# Substitutions in a minibinder against a Streptomyces antibiotic biosynthesis monooxygenase

The target is an antibiotic biosynthesis monooxygenase from Streptomyces.

Target sequence: MSDQRIAPDEAPDNAPDEAPDNAPDNAPDNAPDNAPDNAPDDVSAVAPVPAHEPPYYAVVFTSTRTEDQSGYGETADRLEELVKGVPGFLGMDQARTPGGMAITVGYFRDAEAIEAWRGDVEHRAAQKRGRAEWYESYTLHIAKVERSHGFVRGEGEA

Starting binder: GGNAILFDDGEDDDNLSDEEREKFYKEAKKYFKEKSKDLSIKDPMKKDYFMIYKTIKLDYAEKMGIKITQKELIKDLMKTFNMSEKDVKKFLQ

All structures, and all judgments of whether a substitution helps, harms or preserves binding, are computed rather than measured.

## L6F

L6F is level with the starting design in the prediction and is not retained. In the binder's N-terminal loop, L6 rests against target F61, L79, A126 and Y135. Phenylalanine keeps these partners and also reaches Y72, T75 and W134, so this largely hydrophobic pocket appears to accommodate a ring. However, binder I5 loses contact with target F89 and W117, and binder D12 loses its salt bridge to target R118, possibly offsetting the added packing.

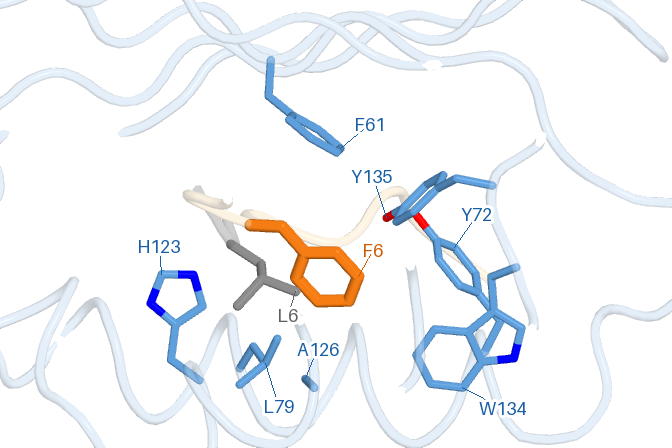
L6F near target F61, Y72, L79, W134 and Y135, with the old side chain gray, the new one orange and target residues blue. Dashes in these pictures mark polar contacts in a single prediction; the text goes by what most predictions agree on, which may be fewer bonds.

## F32Y

F32Y makes no appreciable difference to predicted binding and is set aside. F32, in binder helix 2, lies against target E122 and A125, whereas tyrosine touches only E122 and its hydroxyl gains no hydrogen bond to the target. The binder shifts, and its N3 gives up hydrogen bonds to target R65 and Q94.

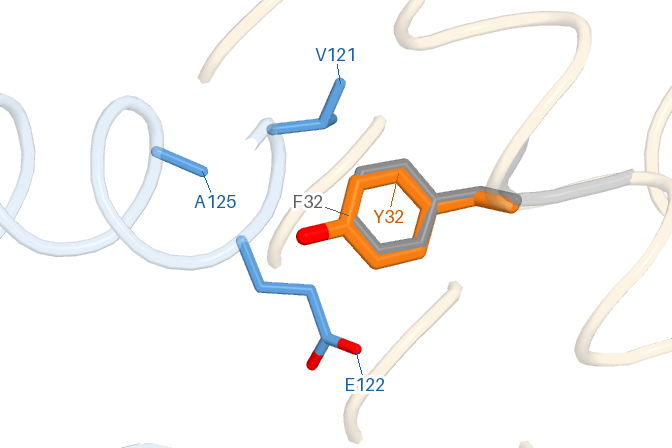
F32Y near target V121, E122 and A125, with the old binder superposed on the new pose.

## G2S and F24L

Together, G2S and F24L come out behind in the prediction and are dropped. The variant cannot be placed reliably on the target. Binder G2 only grazes the target, while F24 in helix 2 lies against target R124 and K128. Leucine may cover their long aliphatic stems less well, or serine may restrict the loop, but the effects cannot be separated.

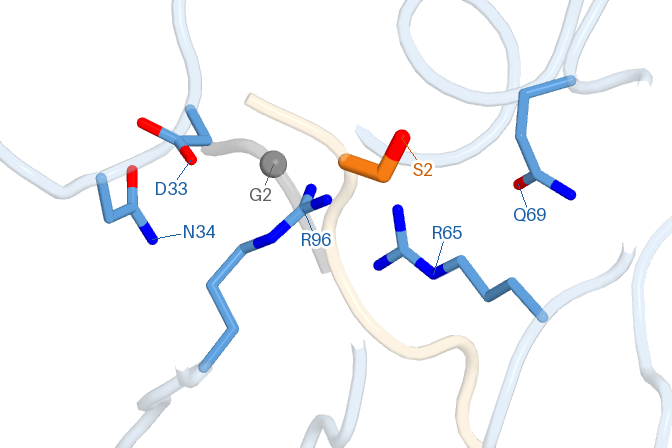
G2S near target N34, R65 and R96, with the variant superposed on the earlier pose.

## A4L and K89L

The A4L and K89L variant is inferior by the score and is discarded. Binder A4 nestles against target Y72 and A76, with a backbone hydrogen bond to Y72, and K89 in binder helix 5 touches target D17. Crowding at position 4 or loss of a positive charge near the aspartate could matter, but the new pose is too uncertain to tell.

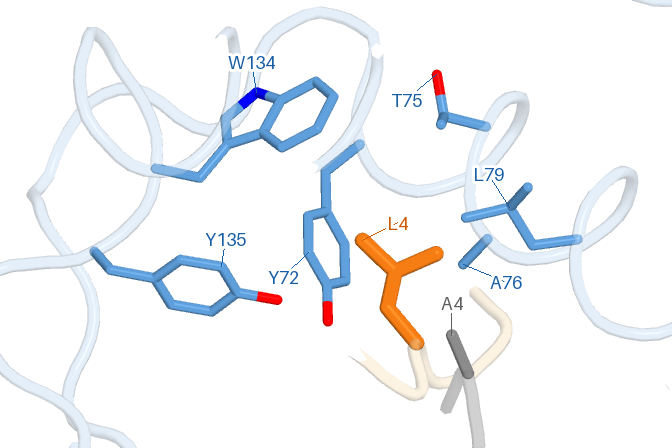
A4L near target Y72, T75, A76 and L79.

## G1L and K35P

G1L with K35P is predicted to weaken binding and is not kept. No dependable pose emerges. Binder G1 merely brushes target N34, and K35 in helix 2 sits near the like charge of target R78. Proline removes that charge but also lacks the backbone amide hydrogen a helix relies on, so it may disturb the fold. Neither substitution is tested alone.

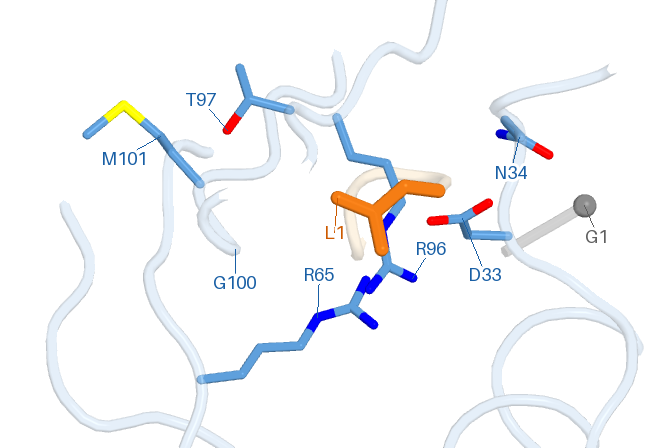
G1L near target N34, R65 and R96, with the variant superposed on the earlier pose.

## Q93Y

Q93Y is computed to be unfavorable, leaving the starting design as the running best. The binder's C-terminal glutamine makes only glancing contact with target D21 and N22, and with tyrosine there the binder's placement becomes uncertain. Such slight contacts do not explain the result.

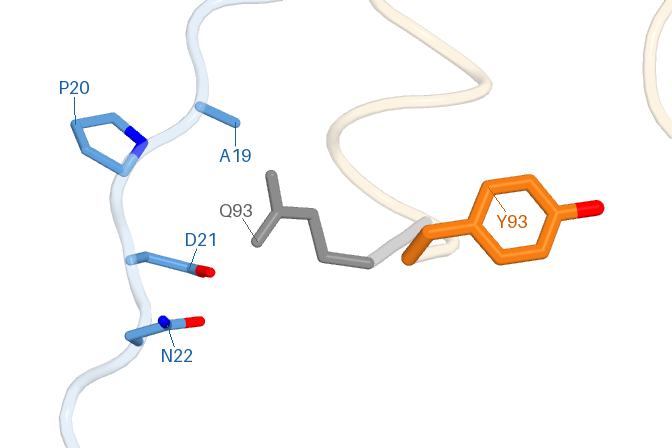
Q93Y near target P20, D21 and N22, with the variant superposed on the earlier pose.

## G1S

By the score, G1S is neutral, and it is not adopted. The binder's first residue trades a faint contact with target N34 for one with R96. As the pose shifts, binder N3, A4 and I5 lose hydrogen bonds to target R65, Y72 and W117, respectively, suggesting that these bonds are not indispensable.

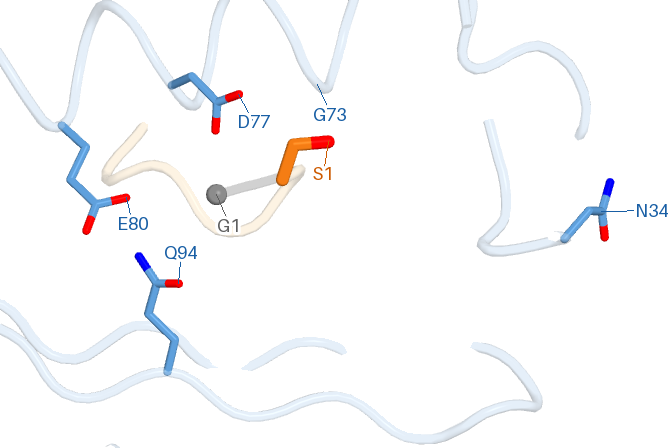
G1S near target N34, D77, E80 and Q94.

## N3W

N3W leaves predicted binding about the same and is not carried forward. Binder N3 hydrogen-bonds to target R65 and the backbone of A95, and through its own backbone to Q94. In a shifted pose, tryptophan instead lies against Q94, and binder A4 and I5 also lose backbone hydrogen bonds. The large ring may partly compensate for the missing polar contacts.

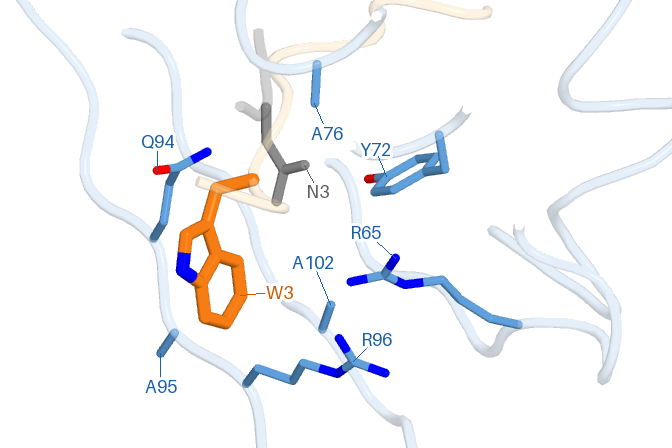
N3W near target R65, Q94, A95 and R96.

## A4S

The prediction ranks A4S alongside the running best, which stays unchanged. The binder moves, and position 4 exchanges its contacts with target Y72 and A76 for a hydrogen bond to R65 and a backbone bond to Q94. Binder F7 gains packing with target F61, but binder D12 and D13 lose salt bridges to target R118 and R131. A small polar residue thus seems tolerable here.

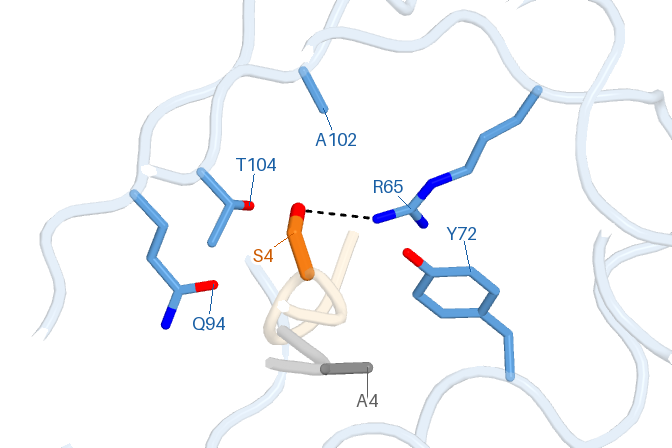
A4S near target R65, Y72 and Q94, with the old binder superposed on the new pose.

## T55V

T55V comes out ahead in the prediction and becomes the running best. In binder helix 3, threonine touches target K128, while valine touches both K128 and R129. Replacing a hydroxyl with a methyl group plausibly suits the aliphatic portions of these side chains. The pose also changes, with binder F7 gaining target F61 and binder I5 losing target V83, F89 and its backbone bond to W117, so the benefit may not be purely local.

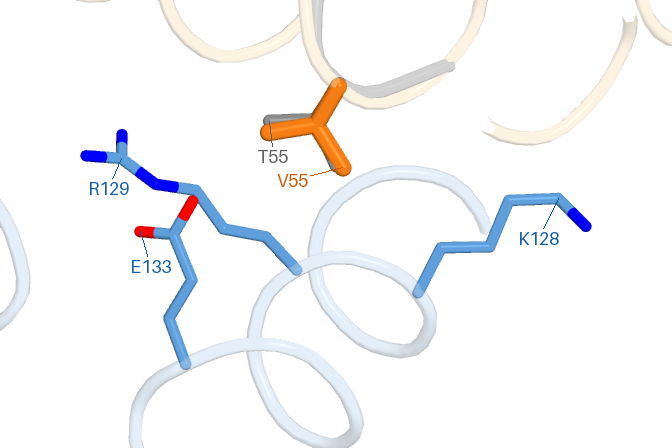
T55V near target K128, R129 and E133, with the old binder superposed on the new pose.

## S84A

Added to the T55V design, S84A is far inferior by the score and is rejected. Binder S84 lies in a loop with no consistent target contact, yet the variant has no reliable pose. Interface contacts do not account for this. One possibility is that the serine hydroxyl caps the following helix and supports the binder's fold.

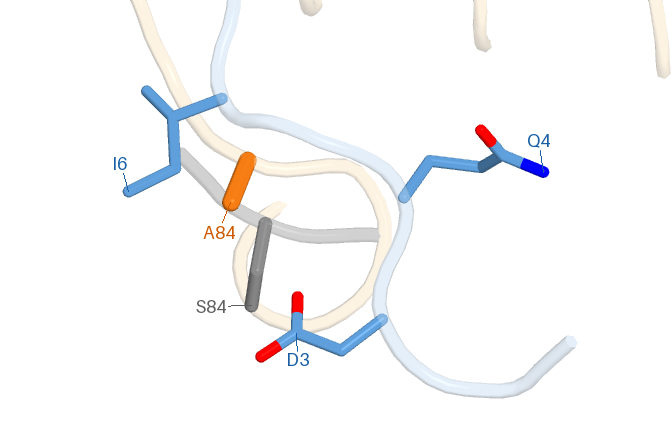
S84A with target D3, Q4 and I6, with the variant superposed on the earlier pose.

## A4Q and E27D

A4Q combined with E27D is computed to be unfavorable and is not retained. In a shifted pose, binder Q4 leaves target Y72 and A76, hydrogen-bonds to S63, Q94 and T104, and lies against A102 and T104. Binder L6 also gains contacts. In binder helix 2, however, the shorter D27 loses the contact E27 makes with target V121, and binder D13 loses its salt bridge to target R131. Either substitution could be responsible, and the new hydrogen bonds do not secure a better prediction.

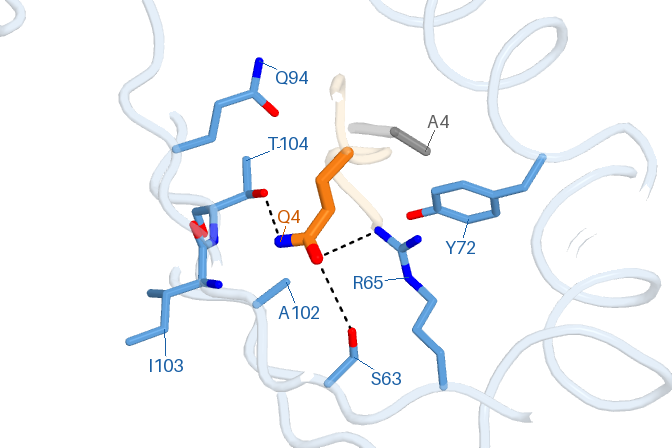
A4Q near target S63, Q94, A102 and T104, with the old binder superposed on the new pose.

## D48A and M51H

D48A and M51H together are predicted to strengthen binding greatly, and both join T55V in the running best. Both lie in binder helix 3. Position 48 exchanges a salt bridge with target R78 for a backbone hydrogen bond to R129, and histidine rests against R129, which methionine only grazes in the T55V design. The binder shifts, its I5 regains target V83 and F89, and its G1 backbone bonds to target R96. Closer seating around R129 may outweigh the lost salt bridge, although neither substitution can be credited individually.

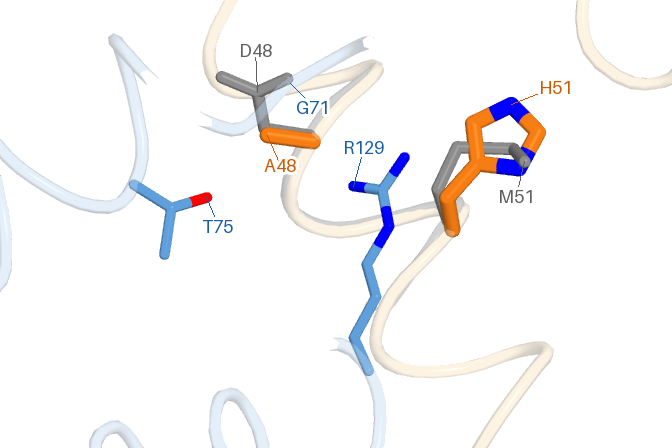
D48A and M51H near target G71, T75 and R129, with the old binder superposed on the new pose.

## E27W and V55S

E27W with V55S roughly ties the running best in the prediction, so E27 and V55 remain. Binder W27 extends its packing from target V121 to A125, while binder S55 keeps target K128 and R129 but loses A132. The pose moves, and binder N3 swaps target R65 for R96 and T104. A gain at one position may mask a loss at the other, or both substitutions may be neutral.

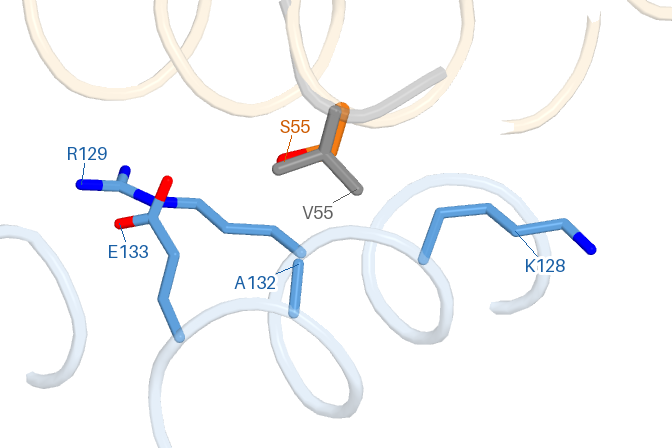
V55S near target K128, R129 and A132, with the old binder superposed on the new pose.

## I56V

I56V is far superior by the score and is carried forward. Both residues, in binder helix 3, contact target A125, but valine is shorter by a methylene group. With the accompanying shift, binder I52 gains target A126 and binder D59 packs against target K128, although binder L6 loses target F61. The smaller side chain may let the helix settle more closely against the target.

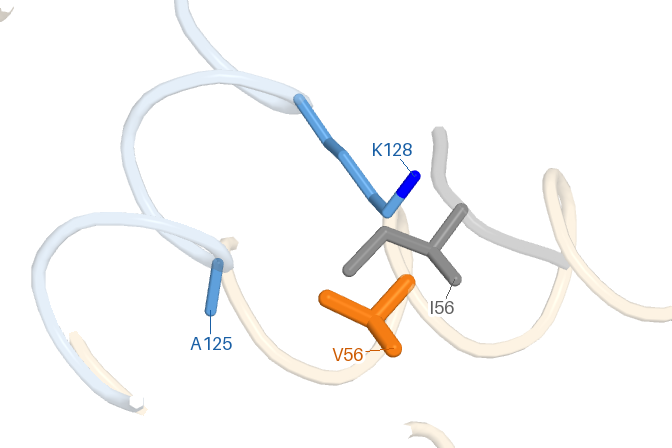
I56V near target A125 and K128.

## The resulting design

The best design overall carries D48A, M51H, T55V and I56V, all in helix 3. It comes out far ahead of the start in the prediction, and its interface is modelled with confidence.

Final binder: GGNAILFDDGEDDDNLSDEEREKFYKEAKKYFKEKSKDLSIKDPMKKAYFHIYKVVKLDYAEKMGIKITQKELIKDLMKTFNMSEKDVKKFLQ

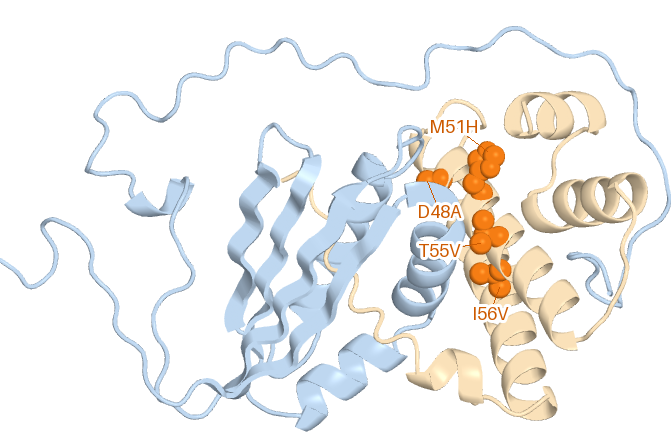
The final complex, with the target pale blue, the binder pale orange and the side chains that differ from the start shown as orange spheres.

## What the predictions favor for this target

The favored design fills the target's hydrophobic pocket with its N-terminal loop. Binder I5 meets target L79, V83, F89, M92 and W117; binder L6 meets target L79, W134 and Y135; and binder F7 meets target V59, F61, F108 and L140. Acidic binder residues follow, with D8 pairing with target R131, D9 and D12 with R118, and D13 with K128. Of these positions only 6 is varied, and it accepts leucine or phenylalanine.

The binder's helices cover the target helix from V121 to R129, using aromatic F24, Y31 and F32, hydrophobic I52 and acidic D59. Here the predictions favor compact nonpolar valines at binder positions 55 and 56, and alanine at 48 together with histidine at 51 beside target R129.

The predictions argue against replacing binder S84 with alanine or Q93 with tyrosine, despite their minimal target contact. Larger residues at position 4, leucine at 24 and proline at 35 also warrant caution, although each appears only in an unfavorable pair. Extra aromatic bulk at binder position 3 or 6 brings no predicted gain.